Editing an antibody Fv against an RlmN N-terminal domain-containing protein

Target sequence: MLSAKKQNLLGLSRAKLNTLFNELGEKSFRADQVMKWIHQRGVTDIDAMTDISKSLREILKERTEIRLPKIVEDFPFQRWKLQVDHRS

Starting Fv: VH: EVQLQQSGVELVRAGSSVKMSCKASGYTSTVYAINWVKQRPGQGLEWIGYNVPYNGYTTYNEKFKGKTTLTVDKSSNTAYMQLRSLTSEDSAVYFCARGELFFGKSFFDYWGQGTTLTVSS VL: DIQMTQIPSSLSASLGDRVSISCRASQDIGNSLNWYQQKPDGTIKLLIYFASNLQSGVPSRFSGSGSGTDYSLTISNLEQEDIATYFCQQYYGGRSTFGGGTKLEIK

The two are predicted to dock like this:
Amino acid sequence: MLSAKKQNLLGLSRAKLNTLFNELGEKSFRADQVMKWIHQRGVTDIDAMTDISKSLREILKERTEIRLPKIVEDFPFQRWKLQVDHRS
Amino acid sequence: EVQLQQSGVELVRAGSSVKMSCKASGYTSTVYAINWVKQRPGQGLEWIGYNVPYNGYTTYNEKFKGKTTLTVDKSSNTAYMQLRSLTSEDSAVYFCARGELFFGKSFFDYWGQGTTLTVSS
Amino acid sequence: DIQMTQIPSSLSASLGDRVSISCRASQDIGNSLNWYQQKPDGTIKLLIYFASNLQSGVPSRFSGSGSGTDYSLTISNLEQEDIATYFCQQYYGGRSTFGGGTKLEIK
């Protein structure tokens, strides 16, 4: 391994993600799209975000990752959190 | 090694346009923006704007918005700055500099050697 | 726009001296402050980023400090190669402005 440390998208606020996208010239709704994939659809593979352009997915893969914390057998809390946060 | 190689000295007449280049090498990531900075003789540095090679996005210091056009050719990894309607106030050294996008890293870690523009009447 | 006031505009010192250059921002910039060196031949390099972080390859006699609106670059044990003009730069809110510069000469 020994790639540069990547920013974990899990745990970024919508506001921080939107700021990063604006520096690239991306529209603000891109942050909403990514947040929905992660938090509502439970995706951990950036390439599965098919409404995000291929070129933007490559940028995200270079500098970011989706790293879940270790999960103990407390299944319902994690699933509930992912299902409820659909407004953001 | 990272290098930003700028085009050579420009001597042009007032009223014309000029296009200068900044060729980047030694890195392949598209998360870096190319920034442009003006330095008039005996004066400090003025930030002009940046462009993003990934999608061609540009942002400008408002002072330069009507004066400049920033573009990028991704296939050659070369950024360009065009200055139009040249006057003596445009005579300066123009630098390009690499700045990392994402995650708030807004420092210029590598600079080109500068392009000297002289505008004659 | 955030204005950067850099003092002094010029400075003359002896080899081995310690000098400091200050920059004041017109508002709190949250340590988004960098320092650059421009050699007499015109080449520019980064010295300090994010107020106090030393860029790789820069001698440890250079240091940055400050917070909020007030920032300093300190050069200890001055050497002949330190003849240059020094600039601070703020980057807050996606826009950049530079201080007016400090020309350093060594006797």

The target is a dual-specificity RNA methyltransferase RlmN N-terminal domain-containing protein from a Gammaproteobacteria bacterium. Binder residues carry H: for the heavy chain or L: for the light, and unprefixed residues are the target's. Numbering is sequential along each chain. Every structure and effect on binding here is computed, not measured.

The site centres on two helical stretches, one bearing Leu20, Glu23 and Leu24, the other Ile59, Glu62 and Arg63. At the start, CDR-H1 lies against the second and CDR-H2 gathers around Leu24. In CDR-H3, H:Glu100 forms a salt bridge with Arg63, and H:Phe102 sits among Leu20, Phe21, Leu24 and Leu60. Each round is compared with the reference, the best design so far.

Round 1. With H:Y54H, the binder is predicted to bind about as before. The CDR-H2 tyrosine rests on Leu24, Ser55 and Ile59 and hydrogen-bonds to Glu26, whereas the smaller histidine only grazes Glu26, Ser55 and Ile59. The tyrosine's contacts may therefore contribute less than they appear to. The starting design remains the reference.

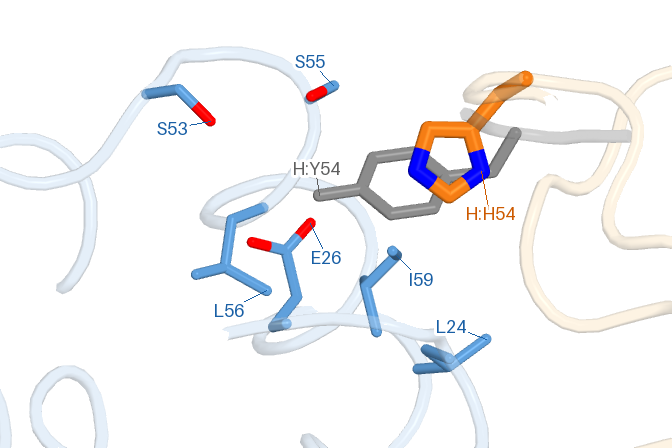
H:Y54H near Leu24, Glu26, Ser55 and Ile59, with the old side chain gray, the new one orange and target residues blue. Only one of the repeated predictions is pictured each time, with dashes for its possible hydrogen bonds; the text follows the consensus of the predictions, so the two can differ.

Round 2. When H:N55S is modeled, the complex is stabilized. Asparagine hydrogen-bonds to the backbone of Leu24; serine bonds to that of Glu23 and leans on Leu24. The pose shifts, bringing H:Tyr57 onto Asn22 and H:Phe103 onto Lys5, while the H:Tyr50 hydrogen bond moves from the backbone of Glu23 to its side chain. CDR-H1 gives up contacts with Glu62 and Ile59. The shorter side chain may help by letting the Fv settle differently. The edit is carried forward.

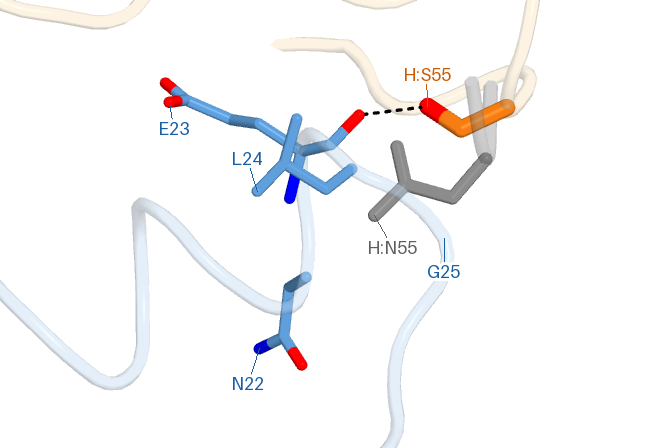
H:N55S near Glu23 and Leu24, with the old binder laid onto the new pose.

Round 3. Introduced into the reference, H:F102W produces a large predicted loss in binding. The phenylalanine now fits among Gln7, Leu20, Leu24, Arg63 and Thr64, but the tryptophan variant cannot be placed reliably. Its larger ring plausibly overfills the space in this arrangement. The reference stands.

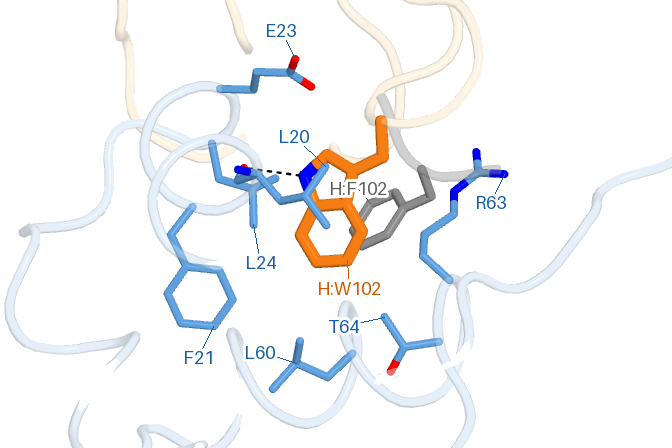
H:F102W among Leu20, Leu24, Arg63 and Thr64.

Round 4. The complex bearing L:Y91R is likely much looser than the reference. This CDR-L3 tyrosine has no steady contact with the target, and arginine leaves the pose uncertain, so contacts do not explain the loss. Tyrosine stays.

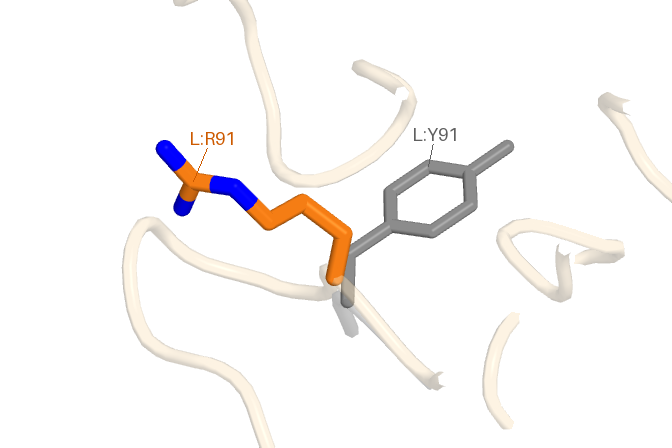
L:Y91R laid onto the earlier pose, with no target residue close enough to draw.

Round 5. My read on L:G94K is a large expected loss in affinity. The glycine, also in CDR-L3, makes no lasting contact, and the lysine variant has no dependable pose. Replacing glycine can restrict a loop's shape, though nothing here shows that it does. The edit is set aside.

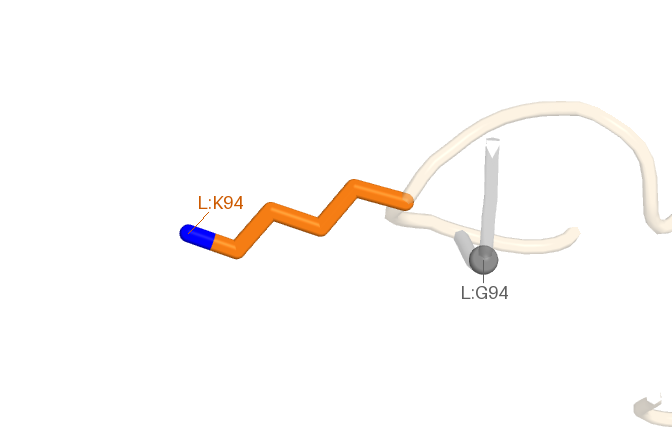
L:G94K laid onto the earlier pose, with no target residue in drawing range.

Round 6. With H:F102M, the binder is predicted to bind much less readily. The ring that spans Leu20, Leu24 and Arg63 is gone, and no trustworthy pose emerges. Since both flexible methionine and bulky tryptophan fare badly, this reference seems to need phenylalanine's shape as well as its hydrophobicity. Phenylalanine stays.

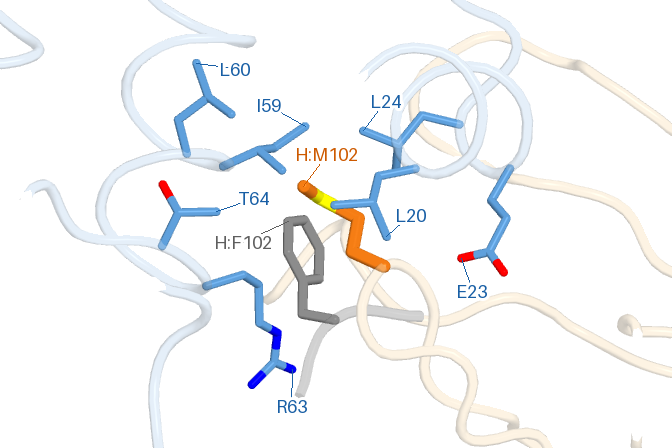
H:F102M among Leu20, Leu24, Leu60 and Arg63.

Round 7. When L:Q55D is modeled, the complex is destabilized. The CDR-L2 glutamine just brushes Leu2; the shorter, charged aspartate holds no steady contact, and the pose shifts. So faint a contact hardly explains the loss, which may be indirect. The edit is dropped.

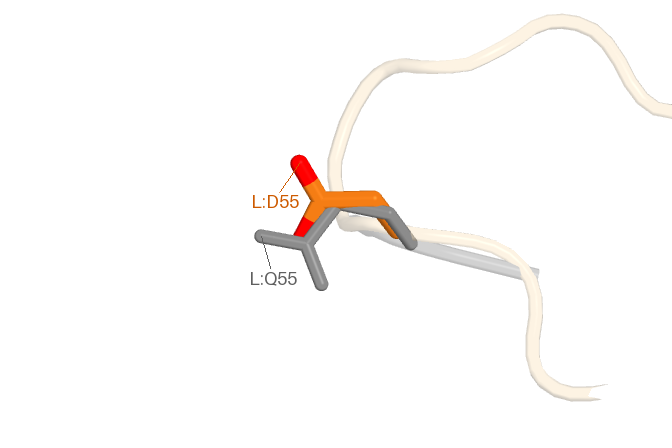
L:Q55D, with the old binder laid onto the new pose and no target residue near enough to draw.

Round 8. Introduced into the reference, L:Y49D produces a large predicted loss in binding. This framework tyrosine lies against Leu2, and with aspartate the Fv finds no reliable placement. A small carboxylate is presumably a poor substitute for an aromatic face beside a leucine. The reference is unchanged.

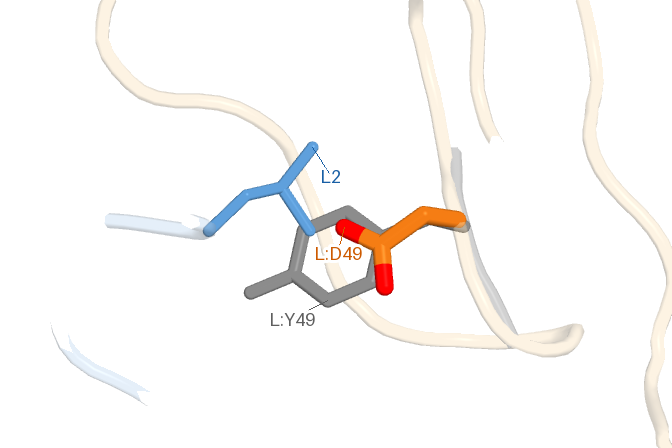
L:Y49D beside Leu2, with the variant laid onto the earlier pose.

Round 9. The complex bearing H:F107K is likely far looser than the reference. H:Phe107 meets Leu2 from CDR-H3, while the lysine variant's pose is unresolved. Together with round 8, this suggests that charge of either sign suits the patch around Leu2 poorly, although either edit could also disturb the Fv itself. Phenylalanine is retained.

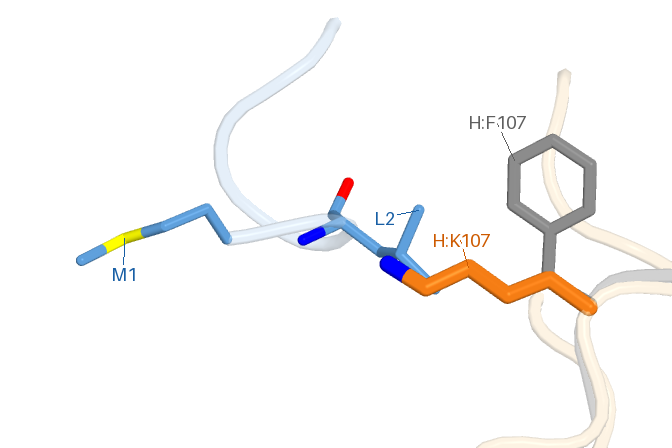
H:F107K beside Met1 and Leu2, with the variant laid onto the earlier pose.

Round 10. My read on H:E100L/H:F102W/L:Y91R/L:G94K is an expected gain in affinity. In a shifted pose, H:Leu100 gives up the glutamate's salt bridge but still lies against Arg63 and also reaches Ser3. H:Trp102 keeps Arg63 and meets Leu2 and Lys5, away from the Leu20 and Leu24 surface that phenylalanine covered. Both light-chain positions now engage: L:Arg91 forms a salt bridge with Glu23, and L:Lys94 lies along Asn22 and Glu23, hydrogen-bonding to Asn22. CDR-H1 regains Ile59 and Glu62, while CDR-H2 loses hydrogen bonds to Glu23 and its contact with Asn22.

Three of these edits are strongly unfavorable alone. The new pose may give tryptophan room and bring the basic side chains within reach of acidic Glu23. H:E100L is never tested alone, so it cannot take the credit. All four enter the reference.

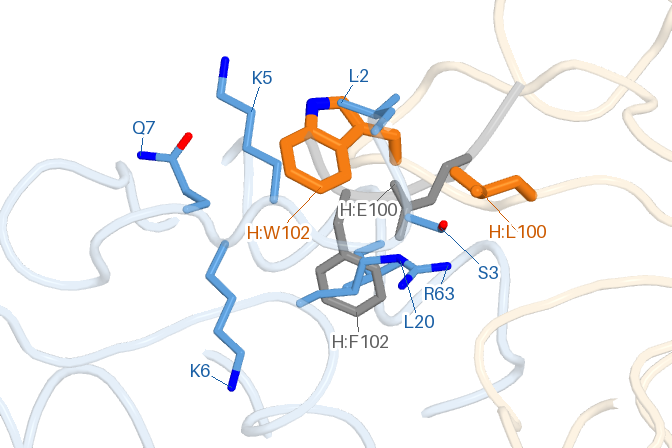
H:E100L/H:F102W near Leu2, Ser3, Lys5 and Arg63.

Round 11. With H:W102L, the binder is predicted to bind much less readily. Leucine keeps Arg63 but misses Leu2 and Lys5. H:Leu100 also loses Ser3 and Arg63, and the H:Phe103 backbone loses its hydrogen bond to Thr19. New CDR-H3 contacts with Glu23 apparently do not compensate. In this pose, the broad indole seems to brace the loop, and it stays.

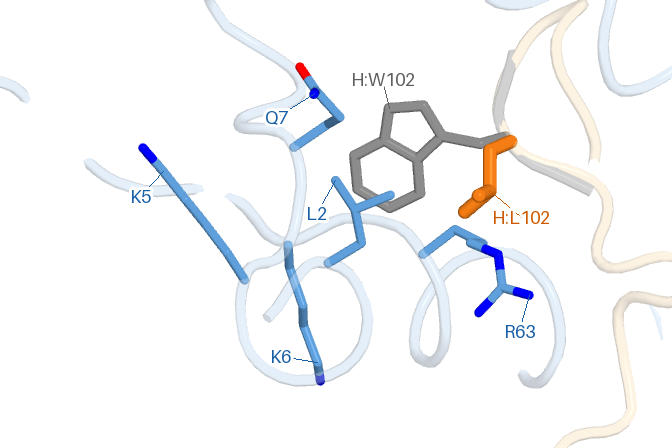
H:W102L near Leu2, Lys5, Gln7 and Arg63.

Round 12. When H:S55L is modeled, the complex is strongly destabilized. Serine, in the current pose, hydrogen-bonds to the Leu24 backbone. Leucine trades that for nonpolar contact with Leu24 and Ile59, while H:Tyr54 loses Glu26 and H:Leu101 loses Leu24. A small polar group seems worth more here than added hydrophobic bulk. The edit is dropped.

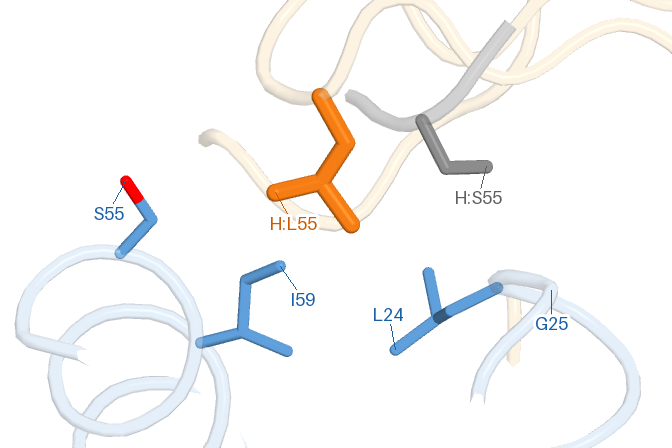
H:S55L near target Leu24, Gly25 and Ile59.

Round 13. Introduced into the reference, H:Y57R/H:L101M/H:F103Y/L:S56R produces a large predicted loss in binding. Beforehand, H:Tyr57 covers Leu24 and Gly25, H:Leu101 touches Leu24 and bonds through its backbone to Arg63, and L:Ser56 skims Met1. H:Phe103 nestles among Gln7, Leu12, Lys16, Leu20, Arg63 and Thr64. The variant has no credible pose. A hydroxyl may be unwelcome near Leu12 and Leu20, but the four effects cannot be separated. None is kept.

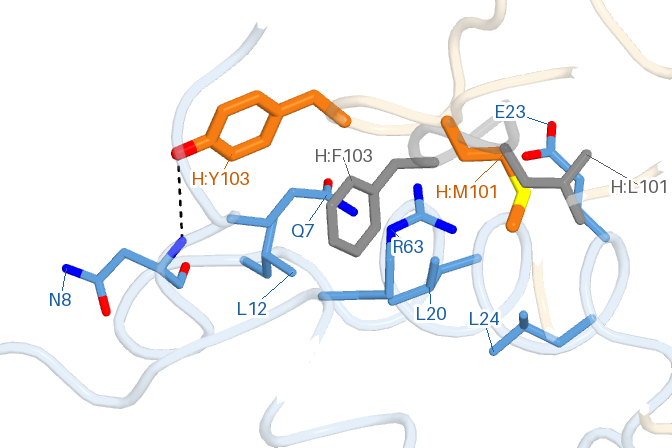
H:L101M/H:F103Y near Leu12, Leu20, Leu24 and Arg63.

Round 14. The complex bearing H:S55N is predicted to be tighter than the reference. Both side chains hydrogen-bond to the Leu24 backbone, and H:Tyr54 loses its packing against Glu26, so contacts do not explain the gain. The edit reverses round 2, suggesting that the choice between these small polar residues depends on the surrounding pose. Asparagine is carried forward.

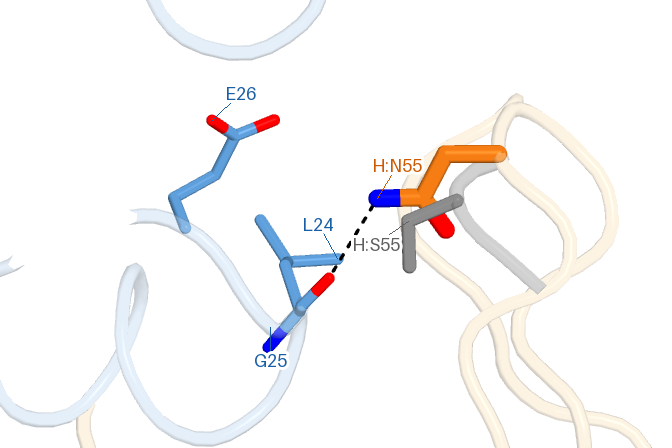
H:S55N beside Leu24, Gly25 and Glu26.

Round 15. My read on H:S29Y/H:Y57L/H:F103I/L:F50L is a large expected loss in affinity. In the reference, H:Ser29 hydrogen-bonds to Glu62, H:Tyr57 spans Glu23 to Gly25, H:Phe103 fills the site by Leu12 and Leu20, and L:Phe50 meets Leu2. The variant cannot be positioned with confidence. Swapping three rings for branched side chains may cost packing surface, and tyrosine may crowd Glu62, but no single cause is isolated. The reference stands.

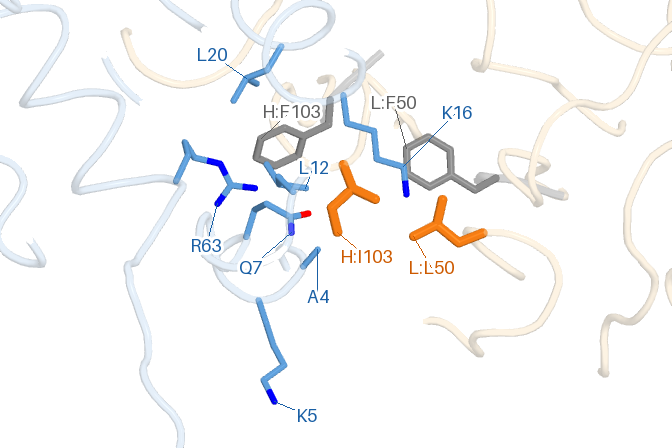
H:F103I/L:F50L with Gln7, Leu12, Lys16 and Leu20.

Round 16. With H:A33S, the binder is predicted to bind about as before. Neither side chain makes steady contact from this CDR-H1 position, which fits a neutral result. Elsewhere, H:Trp102 picks up Lys6 and the H:Thr30 backbone loses its hydrogen bond to Glu62. Alanine stays.

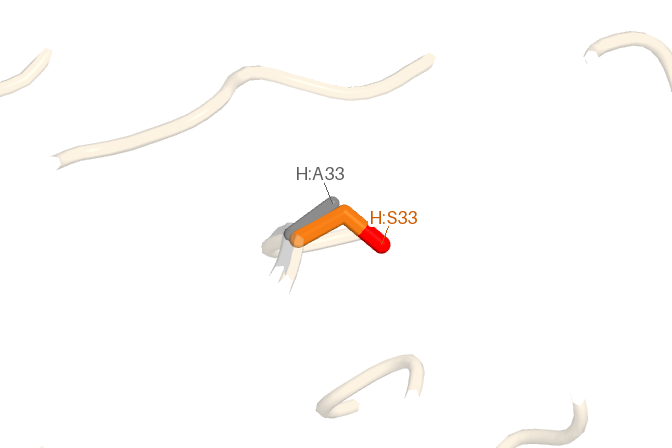
H:A33S, with no target residue close enough to draw.

Round 17. When H:K105N is modeled, the complex is strongly destabilized. The CDR-H3 lysine only skims Glu23, and asparagine is similarly distant from Lys16 and Glu23. The loop gains contacts with Leu2, Lys6 and Glu23, but H:Thr30 loses Glu62 and H:Tyr54 loses Leu24. These exchanges do not readily explain so large a loss; longer-range attraction between lysine and Glu23 may matter. Lysine is retained.

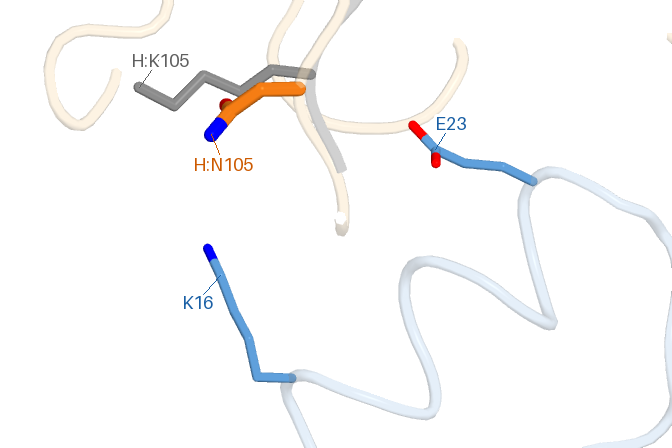
H:K105N near Lys16 and Glu23.

Round 18. Introduced into the reference, H:Y32E produces a predicted loss in binding. The CDR-H1 tyrosine lightly brushes Ser3, Glu62 and Arg63. Glutamate makes a salt bridge with Arg63 but also sits close to the like charge of Glu62. Although H:Leu100 gains Leu2, H:Thr30 loses its backbone bond to Glu62, and H:Val31 loses its backbone bond and packing with Arg63. Repulsion and the disturbed loop probably outweigh the new ion pair. The edit is dropped.

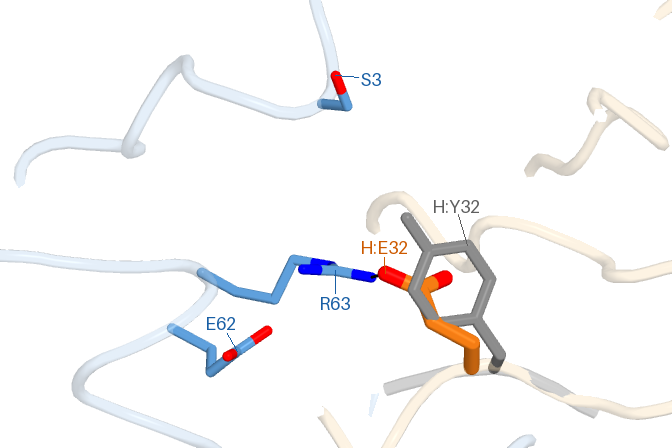
H:Y32E near Ser3, Glu62 and Arg63.

The best design overall is the reference from round 14, predicted to bind far better than the start and with a confidently modeled interface. It carries H:E100L/H:F102W/L:Y91R/L:G94K, with H:Asn55 back as it began.

Final Fv: VH: EVQLQQSGVELVRAGSSVKMSCKASGYTSTVYAINWVKQRPGQGLEWIGYNVPYNGYTTYNEKFKGKTTLTVDKSSNTAYMQLRSLTSEDSAVYFCARGLLWFGKSFFDYWGQGTTLTVSS VL: DIQMTQIPSSLSASLGDRVSISCRASQDIGNSLNWYQQKPDGTIKLLIYFASNLQSGVPSRFSGSGSGTDYSLTISNLEQEDIATYFCQQRYGKRSTFGGGTKLEIK

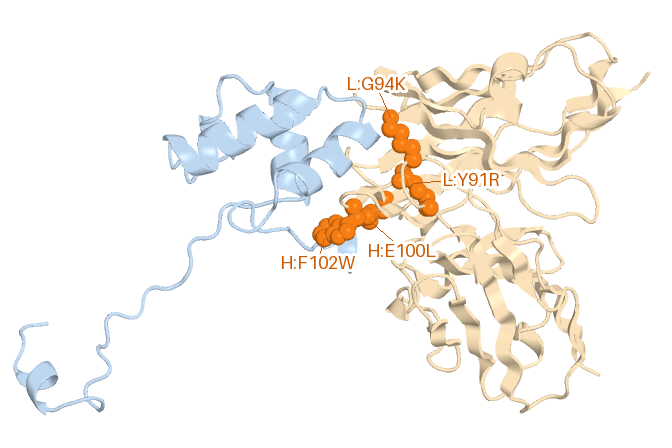
The whole final complex, with the target pale blue, the binder pale orange and side chains that differ from the start as orange spheres.

The predictions favor a hydrophobic CDR-H3 at the centre of this site: H:Leu100 against Arg63, H:Leu101 on Leu24, and H:Phe103 beside Leu12 and Leu20. Position H:102 wants an aromatic ring matched to the pose, phenylalanine in the earlier arrangement and tryptophan in the final one. H:Phe107, L:Tyr49 and L:Phe50 give Leu2 an aromatic surround. Near Asn22 and Glu23, the favored side chains are basic, with H:Lys105 retained and L:Arg91 and L:Lys94 supported only as part of the four-edit combination. Position H:55 prefers a small polar residue that can bond to the target backbone, and CDR-H1 does best with its hold on Glu62 and Arg63 largely intact.

The predictions disfavor charged replacements around Leu2, aliphatic residues at H:102, leucine at H:55 and an acid beside Glu62. They also caution against judging an edit in only one background, since its effect can reverse when its neighbors and the pose change.